Designing a nanobody against a DUF6265 domain-containing protein

The target is a bacterial DUF6265 domain-containing protein: MSKFPTIGLSGVSPAELSWLSGNWLGQNGQDPVEEHWSPLRGNTLMGMFRWVKDGKVRFYELLAVEQDGESVFLRIKHFHPGLVGWEEKDRAHEFVLVQLKGQEAVFLELDKPNARWTVYRLEGRDRLVSYFTRENEPVTDTGMFEYTRQ

The starting nanobody, numbered sequentially along its chain, is: EVQLVESGGGLVQPGGSLRLSCAASGFDISDYDLAWFRQAPGKEREGVSGIILIIDYTYYADSVKGRFTISSDNAKNTVYLQMNSLRPEDTAVYYCARSKDFPSWKLKEGLFPYWGKGTLVTVSS

Folding the sequences together gives this model.
């Protein structure tokens, strides 16, 4: 049995992830990290991520939780400082929602060998955890982001 | 100092497989973009595959998609290239290269200032 499902959920919507909305501040080691997620609008949640190392931006992400057909997707593009994109202009790093239980959402990476799950979990009202994991891979401190609602 | 040491090259039959290794020292691979390039006799050096380790993002030249897989072992500070379904036209010296201070994600030689000495792969009957 797989650690998490491998088939995209149908019959769900971005509204069911509205608990993600907010301003979230955390650290990765000594590096500040933050995520900011919009309220639901246009059947989407929009997010950004920023990682700061030694007082300088390492990179940005623009994220979207959106419905496409019967499934919900997490789509991400990465940028250098100056908003110089990493991905091609017509592509994004894509994950499909495969599990939603209360305040825990699990997305599966698309179109990759050795695909990962990315997990978002809200604990209580004010603690957000996100991490990546693979089938036979433990979650480690280096793979987990912990945020506090601001 | 930055060092990149390739290994795993050799002679292999068409349709066969090889796994190349790139052992890195003098830096932590998890902070950089690493890539494989190759140069066949009489040809210009060309990009094969790259990995941006900070986000575990991989990319490939069209000629090798579906046949080659780039991966890493961060604990060993090593990047690998698994080459399957090898063809005579894959014969080349394969080089490991590292980006400067930030990901390039493009397989352009000029975006990678640090290089290993290469390992020879020969695909022949």

Every structure and binding change described here is a computational prediction, not an observation.

1. If we introduce T58→F, should we expect the binder to improve? No, expect a decline. The binder's T58, in CDR2, makes a backbone hydrogen bond to the target's K112. Phenylalanine could in principle keep that bond, so its bulk may be the trouble, but the variant has no reliable pose in which to check. The starting design stays.

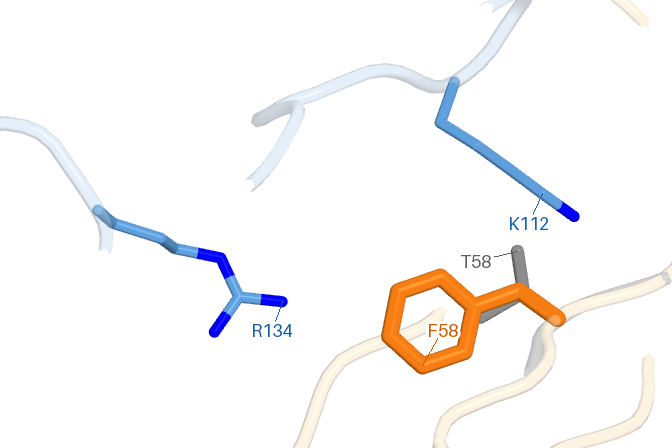
T58→F is laid onto the earlier pose near the target's K112 and R134, with the old side chain gray, the new one orange and target residues blue. Throughout, dashed lines are the polar contacts of just the one model drawn; the discussion ignores those that don't recur across predictions.

2. Would I52→Y/Y57→V help or hurt the predicted interaction with the target? Hurt. In CDR2, I52 rests against the target's W86 and Y57 against its K112. One swap adds a large ring and the other removes one, so either might spoil the fit. The variant cannot be placed with confidence, and both swaps are dropped.

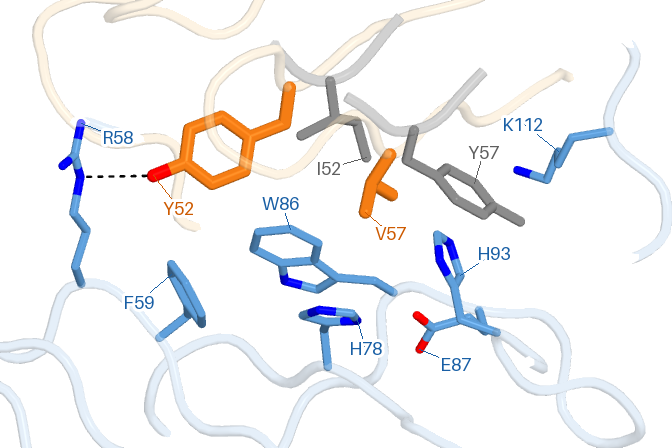
I52→Y/Y57→V is shown with target residues including W86, H93 and K112.

3. What is the predicted verdict on F102→Y/P103→G: a help, a hindrance or neither? A help. In CDR3, F102 only grazes the target's H80, whereas Y102 lies against R58, H80 and W86 and hydrogen-bonds to the R58 backbone. G103 gives up proline's packing and backbone bond with H80 and just brushes W86. Elsewhere, the binder's Y57 reaches the target's H93, Y60 meets P113, and K106 forms a salt bridge with E88. Glycine's flexibility may let the loop settle, though neither swap is tested alone. This becomes the best design so far.

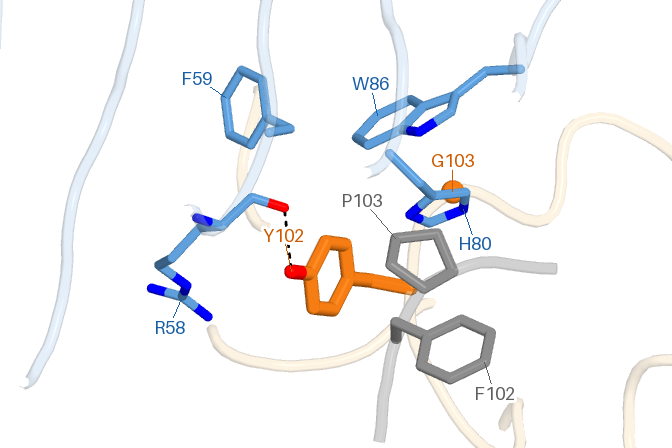
F102→Y/P103→G is shown with the target's R58, F59, H80 and W86.

4. Good or bad for predicted binding: D56→S/Y102→D? Neither good nor bad. In CDR2, D56 has a salt bridge with the target's R134 but also sits near the like-charged E137. Serine relieves that mismatch and hydrogen-bonds to R134 instead. D102 trades tyrosine's hydrogen bond and packing at the target's R58 for a salt bridge, keeping W86 but losing H80. Gains and losses may cancel, and the pair is not kept.

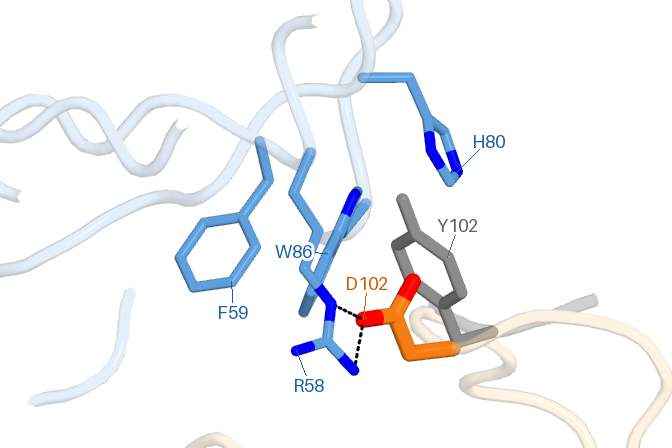
Y102→D is shown with the target's R58, F59, H80 and W86.

5. Should we expect I52→L/Y102→D to improve binding? No, expect it to weaken. L52 touches the target's W86 as isoleucine does, but D102 now has only its salt bridge with R58. The binder's D31 loses its own bridge to that arginine, I54 leaves the target's F59, and Y57 leaves K112. Two new backbone hydrogen bonds apparently fail to compensate. The two aspartates may compete for one arginine, although the leucine could also be responsible. Both swaps are discarded.

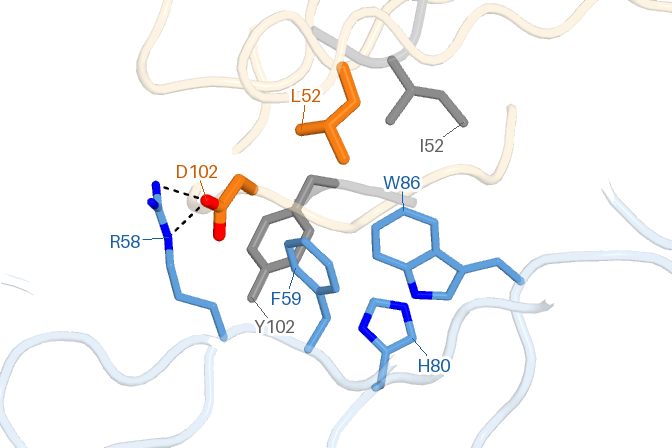
I52→L/Y102→D is shown with the target's R58, F59, H80 and W86.

6. Would D31→S help or hurt in the model? Neither, really. D31, in CDR1, forms a salt bridge with the target's R58, which serine scarcely reaches, and the binder's Y102 also stops leaning on that arginine. The bridge therefore seems dispensable here, perhaps because water competes well for such charges. D31 stays.

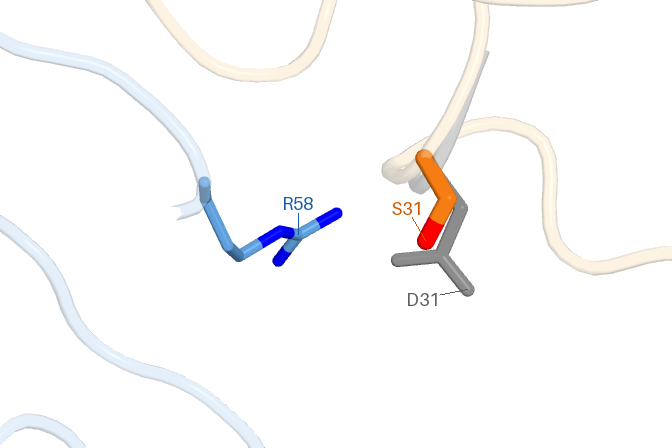
D31→S is shown beside the target's R58.

7. Is S30→T/W105→Q predicted to be a help, a hindrance or neither? A help. In CDR3, W105 lies against the target's W86, E87 and H93, while Q105 makes hydrogen bonds to E87 and H93. An amide plausibly suits those polar neighbors better than a large ring does. In CDR1, S30 has no lasting contact and T30 lightly touches the target's R58. The binder's Y57 also gains packing with R116, while Y102 loses it with R58. The credit cannot be divided, and both swaps join the best design so far.

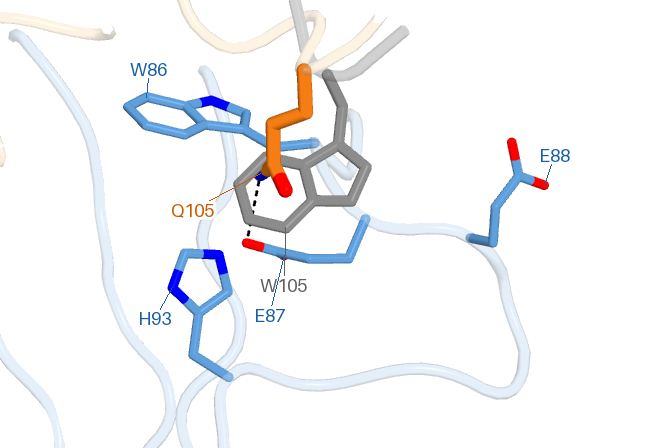
W105→Q is shown with the target's W86, E87, E88 and H93.

8. Is I55→Q/Y57→T expected to be good or bad for binding? Very bad. In CDR2, I55 nestles among the target's F59, H78 and W86, and its backbone bonds to R116. Y57 spans H93, K112 and R116 and hydrogen-bonds to K112. A polar amide in the aromatic patch and a short replacement for the ring probably remove much of this packing, but no trustworthy pose emerges to confirm it. Neither swap is kept.

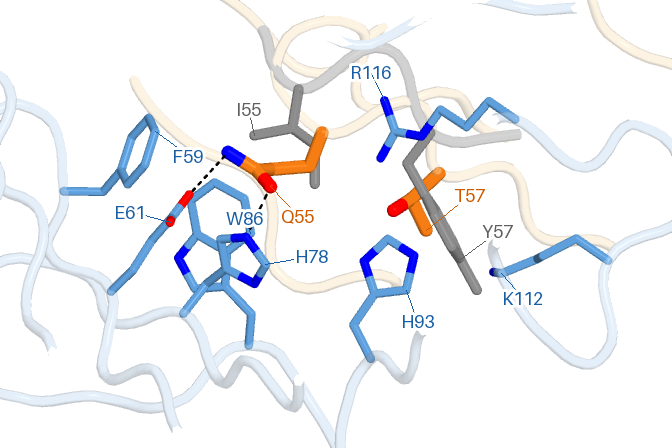
I55→Q/Y57→T is shown with target residues including F59, H78, W86, H93, K112 and R116.

9. If we introduce I54→Y, should we expect tighter binding? No, expect a steep decline. I54, in CDR2, fits against W51, R58 and F59 on the target's strands. The tyrosine variant finds no dependable pose. Since this is a lone swap, it suggests that the site has room for a compact hydrophobic side chain but not for a long aromatic one. I54 stays.

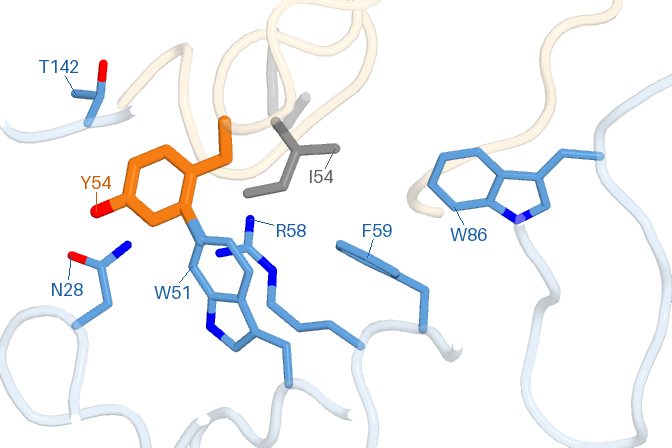
I54→Y is shown with target residues including W51, R58 and F59.

10. Would I52→P help or hurt the modelled interaction? Hurt. In the best design so far, I52 only skims the target's W86, and proline makes no stable contact at all. The binder's I54 picks up W86, but Y57 loses R116. The direct loss is small, so proline's constraint on the CDR2 backbone may matter more. The swap is dropped.

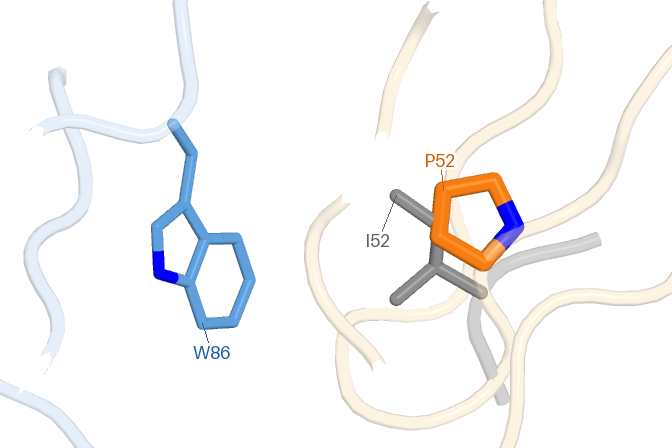
I52→P is shown beside the target's W86.

11. What does the model make of D31→N/D101→G/Y102→W/S104→A: a help, a hindrance or neither? A major hindrance. Beforehand, D31 pairs with the target's R58, Y102 hydrogen-bonds to R58 and H80 and touches W86, and CDR3's D101 and S104 just graze H80 and W86, respectively. Afterward, the pose is too uncertain to read. The neutral result with S31 makes the lost salt bridge an unlikely sole cause. A bulky tryptophan or a looser loop might be at fault, and all four swaps are set aside.

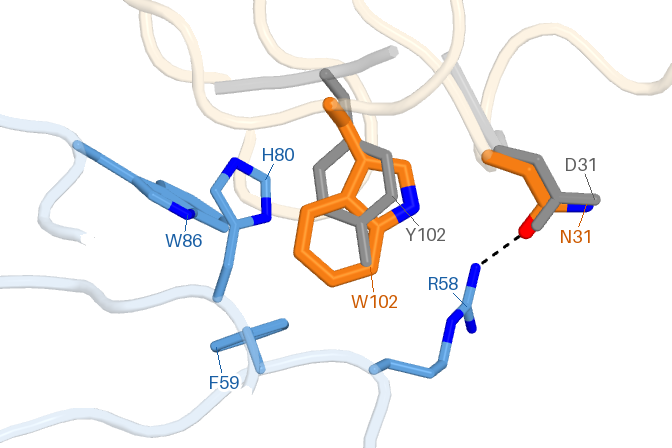
Y102→W and D31→N are shown with the target's R58, F59, H80 and W86.

12. Good or bad for computed binding: G103→V/Q105→R? Very bad. G103 sits lightly against the target's W86, and Q105 hydrogen-bonds to E87 and H93. Arginine might seem a natural partner for the nearby glutamates, yet the variant yields no convincing pose. Valine may block a backbone shape that glycine allows, or arginine may be too long. Neither is carried forward.

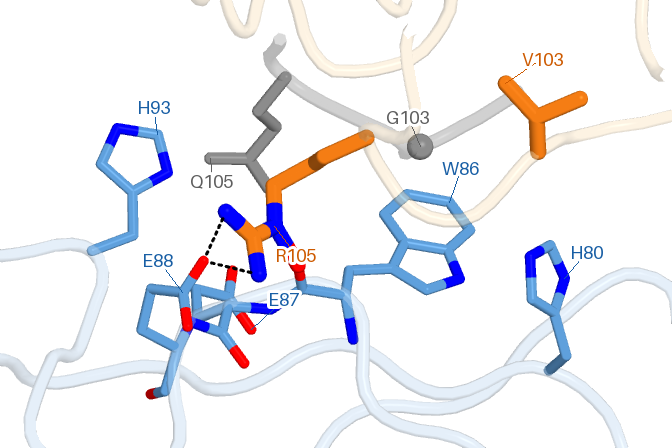
G103→V/Q105→R is shown with the target's H80, W86, E87, E88 and H93.

13. With Y102→L, should we expect the binder to improve? Yes, improvement is expected. Leucine keeps the backbone hydrogen bond to the target's H80 and the packing against W86. It loses tyrosine's bond to the R58 backbone, while the binder's T30 gains a hydrogen bond to R58. The tyrosine hydroxyl thus appears unnecessary, and a smaller hydrophobic side chain may fit better here. L102 enters the best design so far.

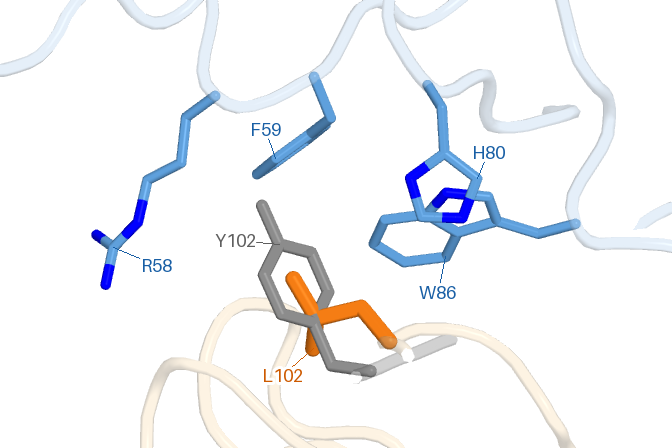
Y102→L is shown with the target's R58, F59, H80 and W86.

14. Is I54→V predicted to help or hurt? Neither, really. Valine is one carbon smaller but still meets the target's W51, R58 and F59, and the binder's D31 gains a salt bridge with K53. Unlike tyrosine, it preserves isoleucine's compact, branched shape, which probably explains the tolerance. The best design so far keeps I54.

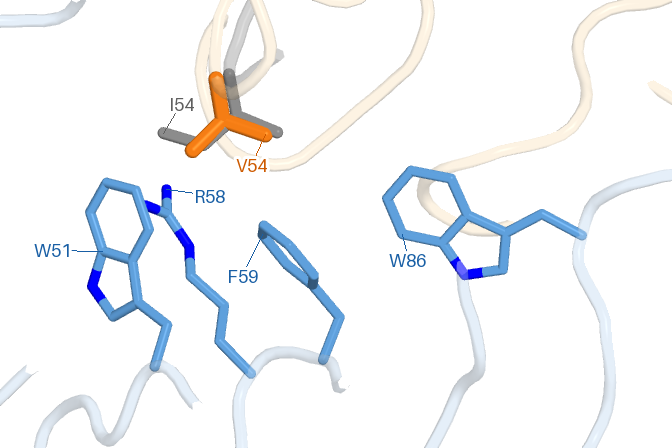
I54→V is shown with the target's W51, R58, F59 and W86.

15. What is the computed verdict on I54→L/I55→V/Y57→F/G103→P: a help, a hindrance or neither? A severe hindrance, and the pose shifts. L54 keeps the target's W51 and F59 but loses R58, and V55 keeps W86 and the backbone bond to R116 but loses F59 and H78. F57 leaves H93, K112 and R116 for W86 and E87, while P103 presses against R58 and W86. The binder's D56 now pairs with K112 but approaches the like-charged E109, and T30 and D31 lose their bonds to R58. Mild-looking swaps seem to add up to a poorer fit, and none is kept.

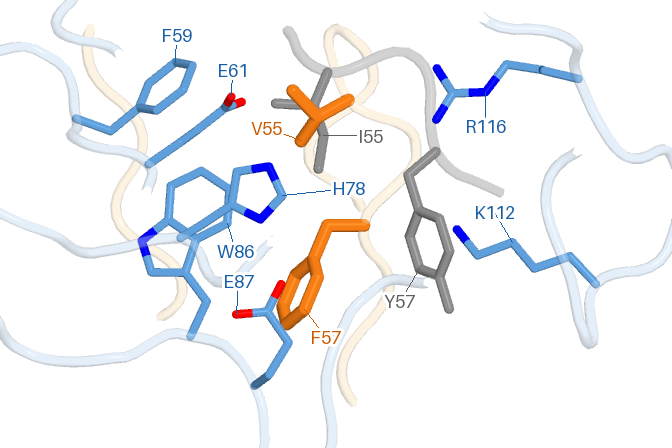
I55→V and Y57→F are shown with target residues including F59, H78, W86, E87, K112 and R116.

16. Good or bad for predicted affinity: D33→A? Bad. Neither residue at this CDR1 position makes steady contact with the target. The binder's L102 gains the target's F59, but T30 loses its bond to R58 and framework K65 loses touch with P113. Direct contacts do not explain the decline, so D33 may support the binder's own loops. It stays.

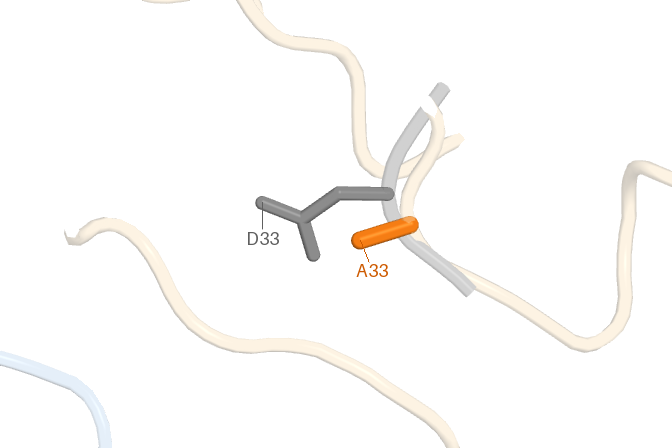
D33→A is shown with no target residue near enough to draw.

17. If we introduce I54→V/D56→A/S99→A/D101→E, should we expect stronger binding? Yes, expect an improvement. V54 holds the target's W51 and F59 but lets go of R58. A56 keeps the contact with F132 and the backbone bond to R134, giving up the R134 salt bridge, a backbone bond to R116 and the unfavorable closeness to E137. In CDR3, position 99 stays clear of the target, while the longer E101 rests against H80, which aspartate only grazes. The binder's T58 gains a hydrogen bond to R134, and D31 a salt bridge with K53. Valine alone is neutral, so the gain probably involves the other swaps. All four are kept.

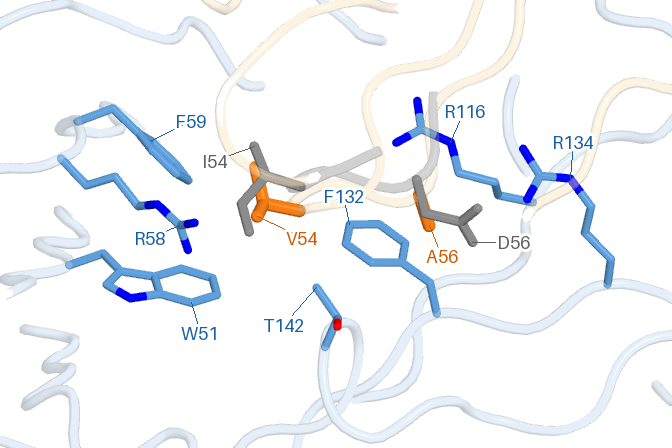
D56→A and I54→V are shown with target residues including W51, F59, F132 and R134.

The best design overall carries S30→T/I54→V/D56→A/S99→A/D101→E/F102→L/P103→G/W105→Q. It is predicted to bind far better than the start, with a confidently modelled interface: EVQLVESGGGLVQPGGSLRLSCAASGFDITDYDLAWFRQAPGKEREGVSGIILVIAYTYYADSVKGRFTISSDNAKNTVYLQMNSLRPEDTAVYYCARAKELGSQKLKEGLFPYWGKGTLVTVSS

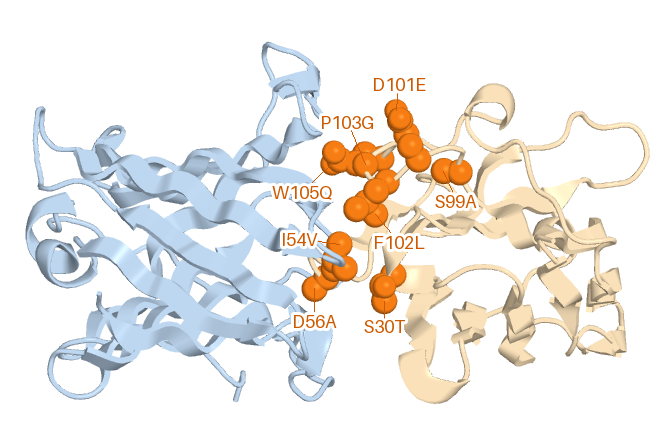
The whole final complex is shown with the target pale blue, the binder pale orange and the side chains that differ from the start as orange spheres.

The predictions favor compact hydrophobic side chains against this target's aromatic patch. The binder needs valine or isoleucine at 54 against W51 and F59, and does well with I55 against F59 and H78, and with I52 and L102 against W86. Y57 covers the target's H93, K112 and R116, while backbone hydrogen bonds tie binder positions 55, 56 and 102 to R116, R134 and H80.

Around that core, the predictions favor well-placed polar groups. The binder's T30 bonds to the target's R58, T58 to R134, and Q105 to E87 and H93, while D28 and D31 pair with K53, and K106 with E88. Small side chains at 56 and 103 and glutamate at 101 belong to the best design, though none is tested alone. Salt bridges from 31 and 56 appear optional.

The predictions argue against tyrosine at 54, phenylalanine at 58, proline at 52 and alanine at 33, each of which does worse on its own. Replacing I55 or Y57, or changing G103 again, also fares poorly, but only in combinations, so those warnings are less certain.